Target sequence: NVHVALLSLEPKSLSPIDWSMSDVVSYFTAAGFPEQAAAFRTQEIDGKSLLLMQRSDVLTGLSIKLGPALKIYEHHVKALQKIHFEVEEL

Starting nanobody (VHH): QVQLQESGGGLVQAGGSLRLSCVASGRISSNALMVWFRQAPGKERKFVAAIRGGRTKYAESVKGRFTISRDNAKNTVHLQMNSLKPEDTAVYYCHSLHGRPPTLYWGKGTQVTVSS

Predicted structure:
């Protein structure tokens, strides 16, 4: 419902469940990975996809260098998944 | 820009109480999601409690014993921990997810040790 979303400037949930591909790119850019953020758009990773990614998807599926991939997985993907699955019943 | 600093940990006997604080150095929205996690040695980080707006959520293992609260004027979140048990021993981490774009921040943790 695009019209309803435009009338609400704050998302109902801060978890990634409703993030667009652009939101995902913006997240990783702000997190300090501007060079790697484009890989998420190239693979069409939206919020729902981000919540389904496994370790190998990040380390090998995005064609990014291993160092940044490990940081992205351990500090961001896992944490966002834990927040969504353990917290976002709020 | 935002940095989170946990404090209030220490050594306490079972049945005792501690009050943890998480202070943000920058401005955070009153609608930001604030979460406490804990991590025992050799284990995965586990959810403890969360607050967003006026709503709270607790892990089953801490319900009735822990209370999360928020002081927006001081950019601080508290975790009041009562009836502590040895199994509550862990490093407690404060996380925040907020902003536009949403950004995840976390602190360095504070150690809580509960002796029998």
């Amino acid at each position: 419902n695009v019209h309803v979303a435009l009338l609400s400037l704050e998302p109902k949930s801060l978890s990634p469940i409703d993030w667009s591909m652009s939101d995902v790119v913006s997240y990783f850019t702000a997190a300090g990975f501007p060079e790697q953020a484009a890989a998420f758009r190239t693979q069409e990773i939206d919020g729902k996809s981000l919540l389904l990614m496994q370790r190998s998807d990040v380390l090998t599926g995005l064609s990014i260098k291993l160092g940044p991939a490990l940081k992205i997985y351990e500090h961001h993907v896992k944490a966002l998944q834990k927040i969504h699955f353990e917290v976002e019943e709020l | 820009q935002v940095q989170l600093q946990e404090s209030g940990g220490g050594l306490v006997q079972a049945g005792g109480s501690l009050r943890l604080s998480c202070v943000a150095s920058g401005r955070i929205s009153s609608n930001a999601l604030m979460v406490w996690f804990r991590q025992a040695p050799g284990k995965e980080r586990k959810f403890v409690a969360a607050i967003r707006g006026g709503r709270t959520k607790y892990a089953e293992s801490v319900k009735g014993r822990f209370t999360i609260s928020r002081d927006n004027a001081k950019n601080t979140v508290h975790l009041q921990m009562n009836s502590l048990k040895p199994e509550d021993t862990a490093v407690y981490y404060c996380h925040s997810l907020h902003g536009r774009p949403p950004t995840l921040y976390w602190g360095k943790g504070t150690q809580v040790t509960v002796s029998s």

The target was a SAM domain-containing protein from a goby (Gobiidae), possibly just one domain of it. The site took in a helical patch from Ser26 to Ala31, a helical stretch from Glu74 to Glu86, loop residues including Leu14 and Trp19, and the tail from Val87 to Leu90. The nanobody met it with both CDR and framework residues. Numbering is sequential along each chain, not by an antibody scheme, and every mutation is in the binder. All structures and binding effects here were computed, so treat them as plausible guesses rather than measurements.

The first design was Thr103→Trp, in CDR3, where the threonine only grazed target Tyr27 and Ala30. The prediction: a worse binder than the start. The model could not place this variant with confidence, so there were no new contacts to read. My guess is that an indole was too bulky to sit against that helix.

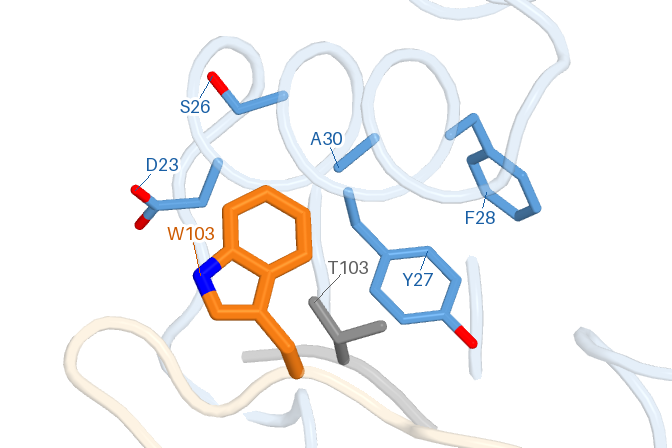
Thr103→Trp near target Ser26, Tyr27 and Ala30, with the old side chain gray, the new one orange and target residues blue. Dashes in these pictures mark polar contacts in a single prediction; the text counts only contacts that most of the models share.

Lys57→Leu changed a CDR2 lysine that hydrogen-bonded to the backbone of target Glu86, formed a salt bridge with Glu89 and lay against Leu90. The variant was predicted to bind less strongly than the start, and its docking was uncertain. Leucine keeps the greasy character of a lysine stem but has no charged tip, which likely mattered beside this acidic tail.

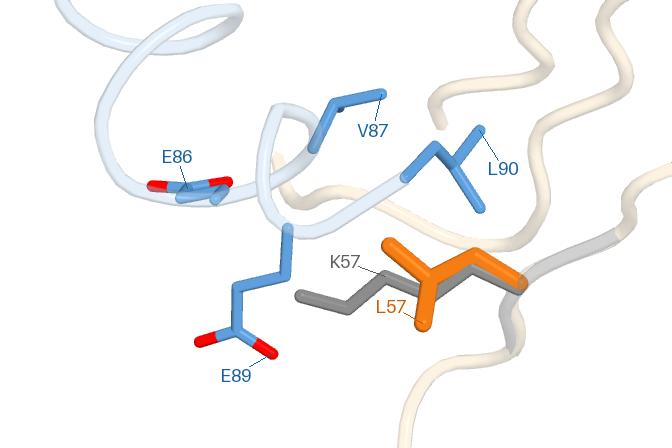
Lys57→Leu laid onto the earlier design's pose, with target Glu86, Val87, Glu89 and Leu90.

Met34→Asp altered a CDR1 residue that had no consistent contact with the target. If I had to sum up its predicted effect in a word, it'd be better, and this became the running best. The aspartate made no stable contact either, and binder Lys57 lost its packing against target Leu90. The contacts don't explain the gain.

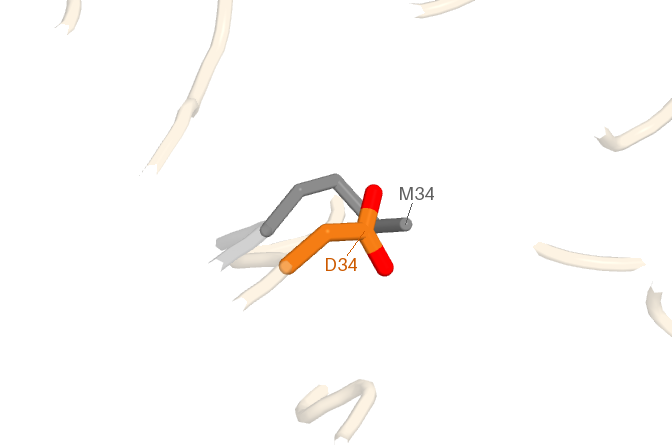
Met34→Asp, with no target residue close enough to draw.

On the Asp34 background came Lys57→Leu/Leu97→Ile. The lysine had been engaging target Glu86 and Glu89, while Leu97 in CDR3 rested on target Leu14 and Leu80. The prediction: a far worse binder, with no reliable placement. Lys57→Leu had already been unfavorable in the starting design. Isoleucine's different branching may have added to the damage, but it was never tested alone.

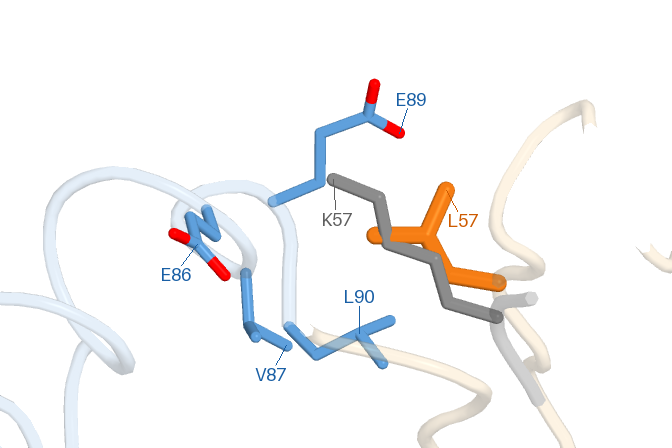
The Lys57→Leu mutation beside target Glu86, Val87, Glu89 and Leu90.

Lys57→Tyr replaced the same lysine, with its hydrogen bond to the target Glu86 backbone and its salt bridge to Glu89. This variant was expected to bind far less strongly than the running best. Again the model found no pose it trusted. Tyrosine can donate a hydrogen bond, but it is rigid and uncharged, so it was presumably a poor substitute for a flexible cation.

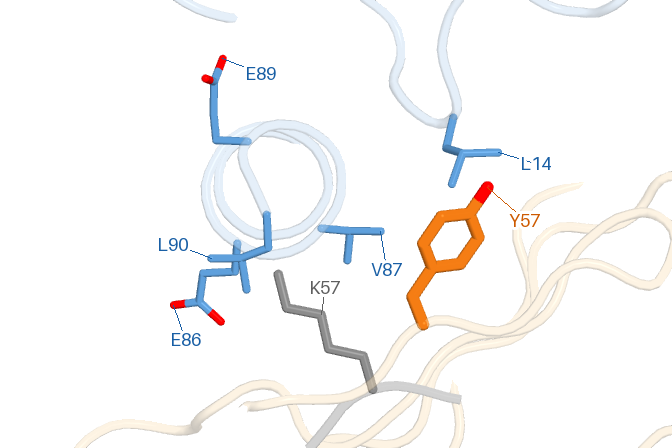
Lys57→Tyr with target Leu14, Glu86, Val87, Glu89 and Leu90.

Val35→Ala trimmed a CDR1 side chain that, in the running best, just brushed target Ile83. In a word, the forecast was worse. The complex could not be modelled confidently, which leaves the cause open. The valine may have supported the nanobody's own binding face more than its light contact suggested.

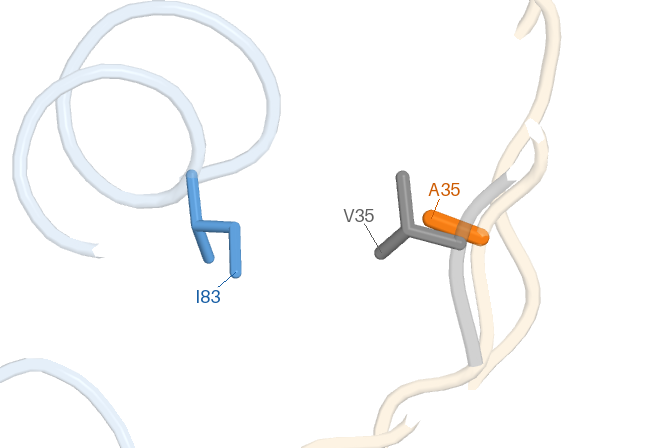
Val35→Ala next to target Ile83.

Leu104→Ser changed a CDR3 leucine nestled against target Tyr27 and Leu80. The modelled outcome: a worse binder. Serine hydrogen-bonded to Tyr27 and binder Trp106 picked up target Ala79, but binder Phe37 came off target Ile83 and binder Pro102 off target Leu14. A polar bond apparently did not pay for removing a hydrophobic side chain from this spot.

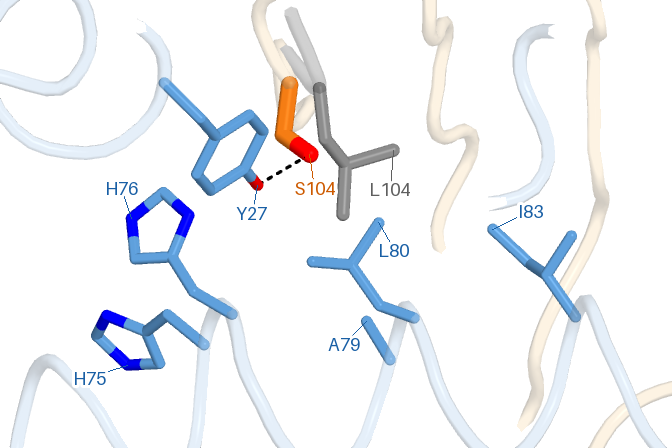
Leu104→Ser among target Tyr27, His75, His76, Ala79, Leu80 and Ile83.

Thr56→Val swapped a CDR2 residue in marginal contact with target Leu90. The variant was predicted to bind about as strongly as the running best, and it was not kept. Valine's contact with Leu90 was just as faint. The two side chains are nearly the same shape, and exchanging a hydroxyl for a methyl seemed to matter little at the edge of the interface.

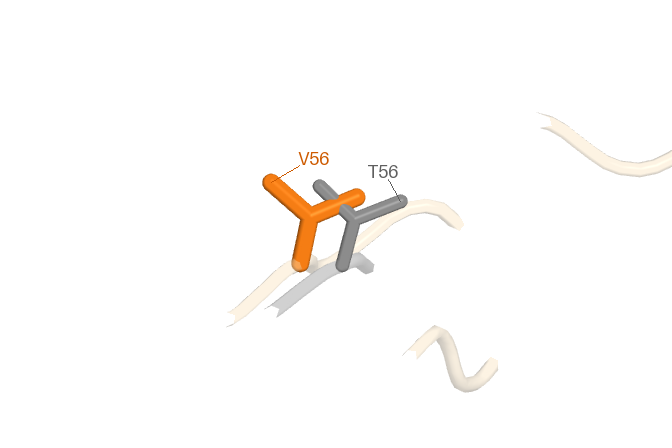
Thr56→Val, with no target residue near enough to be shown.

Val35→Tyr/Ile51→Leu changed two lightly engaged residues, Val35 near target Ile83 and Ile51, in CDR2, near target Leu90. My one-word summary of the prediction would be worse. Tyr35 did settle against Ile83, while Leu51 had no lasting contact. Binder Arg52 gained a salt bridge to target Glu88, and binder Trp106 reached target His76. However, binder Phe37 lost Ile83, binder Leu33 lost Leu90, and the salt bridge from binder Glu44 to target Lys78 broke. The tyrosine may have displaced Phe37, though the two mutations can't be separated.

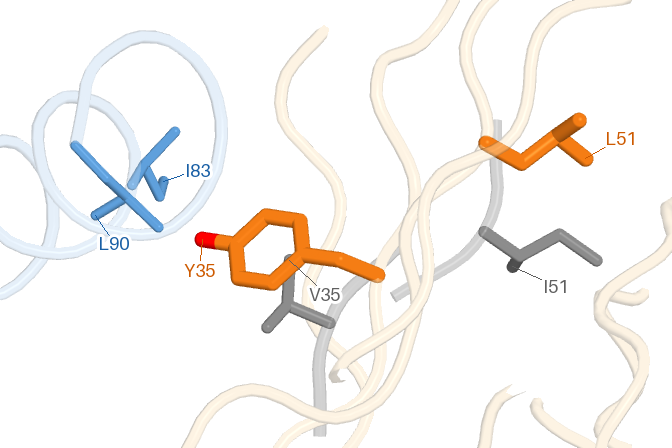
Val35→Tyr/Ile51→Leu with target Ile83 and Leu90.

Leu104→Ile replaced the leucine lying against target Tyr27 and Leu80 with its isomer. The prediction: a far worse binder, with no dependable pose. Size and hydrophobicity were essentially unchanged, so shape was the likely cause. Isoleucine branches at the beta carbon, right beside the backbone, where it could crowd the target or strain the loop.

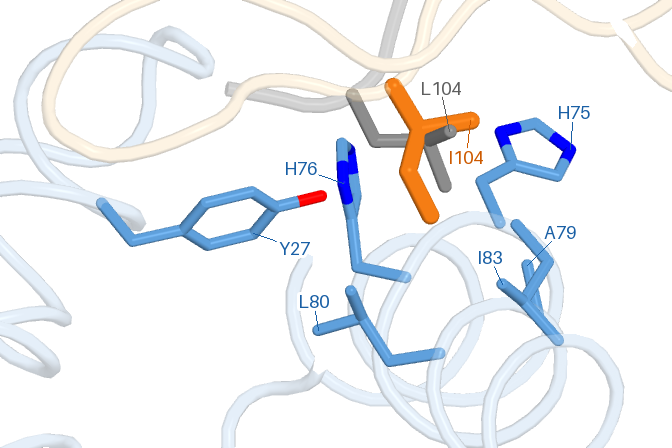
Leu104→Ile among target Tyr27, His75, His76, Ala79, Leu80 and Ile83.

Pro102→Phe changed a CDR3 proline that sat against target Leu14 and Trp19. The variant was expected to bind less strongly. Phenylalanine kept both partners and added target Pro11, and binder Leu33 gained Leu14, but binder Trp106 lost its hydrogen bond to the target His75 backbone. Proline restricts the backbone, and I suspect that holding the loop in shape was worth more than extra contact area.

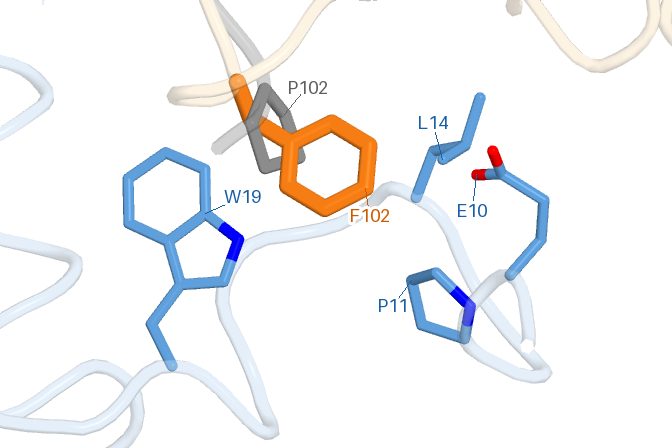
Pro102→Phe with target Glu10, Pro11, Leu14 and Trp19.

Asp34→Met/His98→Tyr restored the original methionine at a position with no regular target contact, and changed a CDR3 histidine that skimmed target Leu14. In a word, the pair was predicted to be worse. Neither new residue held a contact. Binder Leu97 moved from target Leu14 to Ser15 and Trp19, binder Leu33 moved from target Leu90 to Leu14, and binder Pro102 lost Leu14. Giving up Asp34 could account for the drop, so this said little about Tyr98.

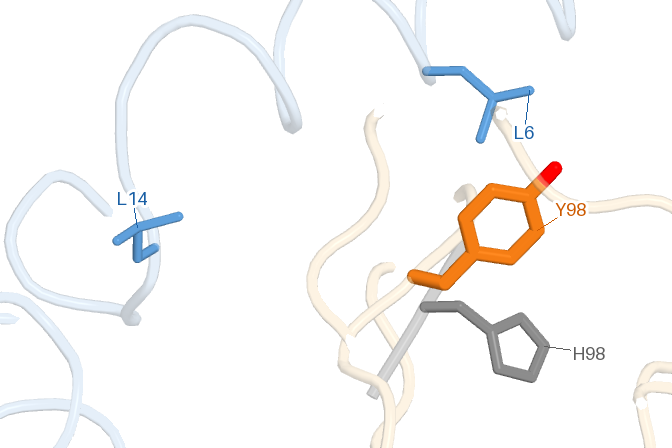
The His98→Tyr mutation near target Leu6 and Leu14.

Leu104→Val shortened the side chain that met target Tyr27 and Leu80. The computed result: a far worse binder, whose position on the target was unclear. Valine is beta-branched like isoleucine, and both fared worse than serine. That suggested branching near the backbone was even more costly here than losing the hydrophobic side chain.

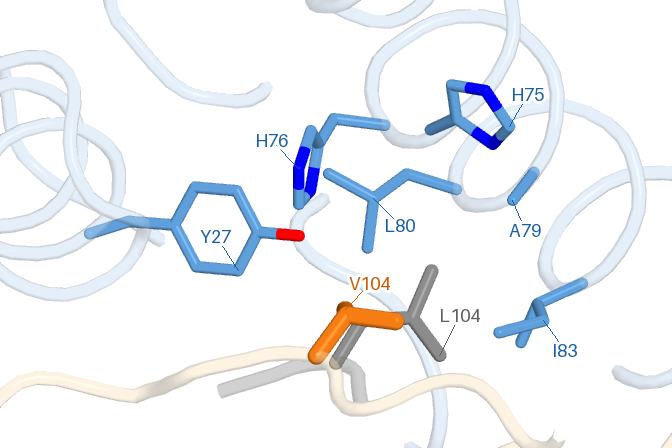
Leu104→Val among target Tyr27, His75, His76, Ala79, Leu80 and Ile83.

Thr103→Val returned to the threonine in glancing contact with target Tyr27 and Ala30. This variant was predicted to bind far more strongly, and it became the running best, carrying Asp34 and Val103. The valine fitted against target Ala30 and Ala31. Binder Leu104 traded its packing against target Tyr27 for a backbone hydrogen bond to that residue and gained Ala79, while binder Val35 closed on target Ile83. The alanines likely offered a shallow nonpolar surface that suited a methyl better than a hydroxyl and could not accommodate tryptophan.

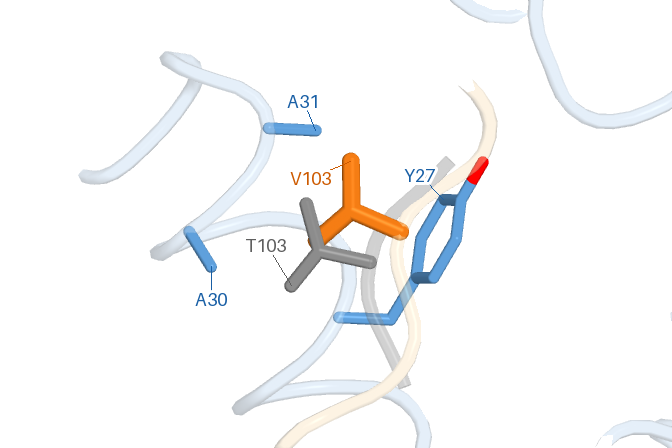
Thr103→Val against target Tyr27, Ala30 and Ala31.

His95→Ile changed a CDR3 residue that only just reached target Ala79. Summed up in a word, the prediction was neutral, and the histidine stayed. Isoleucine made no persistent contact. Binder Val103 gained target Tyr27 while binder Phe47 lost its packing with target Glu86, shifts that may have roughly cancelled.

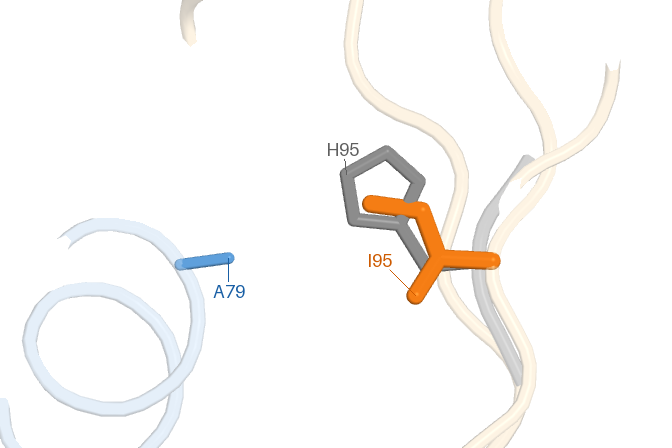
His95→Ile near target Ala79.

Lys57→Arg/His98→Phe came next. In the running best, Lys57 retained only its hydrogen bond to the target Glu86 backbone, and His98 lightly touched target Leu14. The prediction: a better binder, and the pair joined Asp34 and Val103 in the new running best. Arg57 lay along target Glu88 and Leu90, formed a salt bridge with Glu88 and hydrogen-bonded to the Glu89 backbone. Phe98 stayed peripheral, and binder Ala50 lost target Val87. Arginine's reach and multiple hydrogen-bond donors would suit an acidic tail, but neither mutation was tested alone, so the credit stays with the pair.

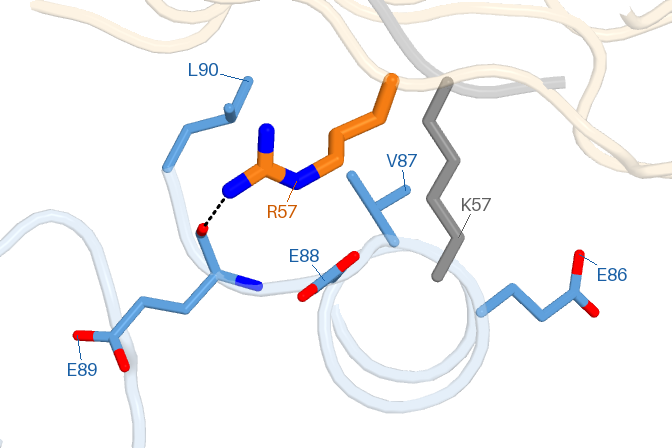
The Lys57→Arg mutation along the target tail, Glu86 to Leu90.

Arg57→Glu reversed the charge of the residue now gripping target Glu88, Glu89 and Leu90. The variant was predicted to bind far less strongly, and no trustworthy pose emerged. A carboxylate would be expected to repel the nearby glutamates, and it cannot donate a hydrogen bond to their backbone. That fitted the earlier losses with leucine and tyrosine.

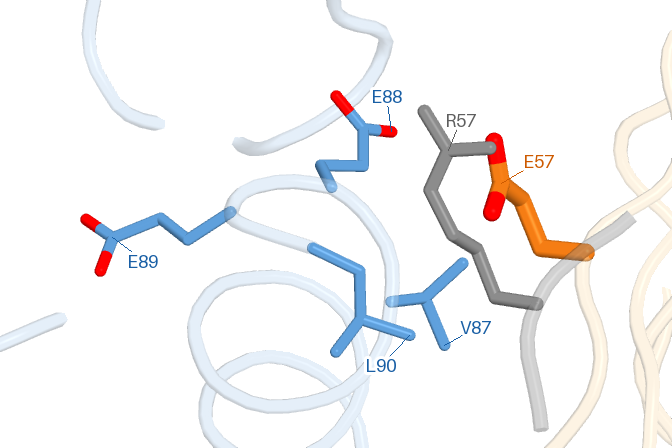
Arg57→Glu with target Val87, Glu88, Glu89 and Leu90.

Leu97→Phe enlarged the CDR3 side chain resting on target Leu14 and Leu80. If I had to pick one word for the modelled effect, it'd be worse. Phenylalanine kept both contacts and reached target Trp19, but binder Pro102 lost its own contact with Trp19. The ring seemed to take over a neighbor's space instead of filling an empty one.

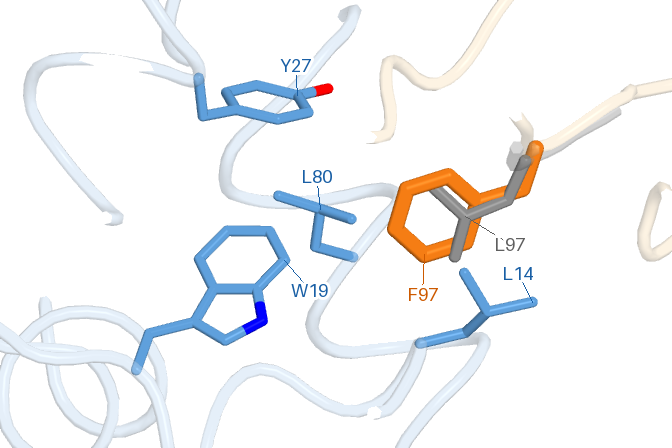
Leu97→Phe among target Leu14, Trp19, Tyr27 and Leu80.

The best design overall was Met34→Asp/Lys57→Arg/His98→Phe/Thr103→Val. It was predicted to bind far better than the start, with a confidently modelled interface.

Final sequence: QVQLQESGGGLVQAGGSLRLSCVASGRISSNALDVWFRQAPGKERKFVAAIRGGRTRYAESVKGRFTISRDNAKNTVHLQMNSLKPEDTAVYYCHSLFGRPPVLYWGKGTQVTVSS

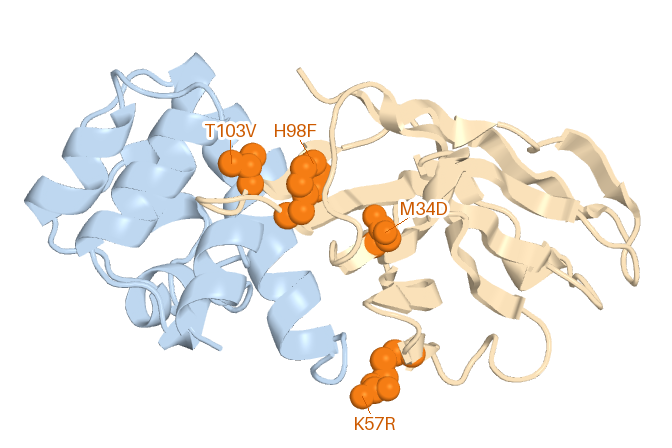
The whole final complex, with the target pale blue, the binder pale orange and side chains that differ from the start as orange spheres.

For this target, the predictions favored a closely fitted, nonpolar CDR3. That meant a small hydrophobic residue, valine, at binder position 103 against target Ala30 and Ala31, and leucine at 104 against target Ala79, Leu80 and Ile83. Binder Leu97 and Pro102 covered the patch formed by target Leu14, Trp19 and Leu80. At binder position 57 they favored a long, positively charged side chain facing the acidic tail, with arginine in the best design. They also favored keeping Val35 and using Asp34, though the aspartate's benefit was unexplained.

Several unmutated binder residues completed the modelled interface. Phe37 met target Lys82 and Ile83, Phe47 met Glu86 and Val87, Glu44 paired with Lys78, and Trp106 held His75, while binder Leu33, Arg52 and Arg55 gathered around target Leu90.

The predictions argued against neutral or acidic residues at binder position 57, beta-branched or small polar ones at 104, and large aromatics at 97, 102 and 103. Extra bulk tended to cost contacts elsewhere, while the largest predicted gain came from replacing one hydroxyl with a methyl.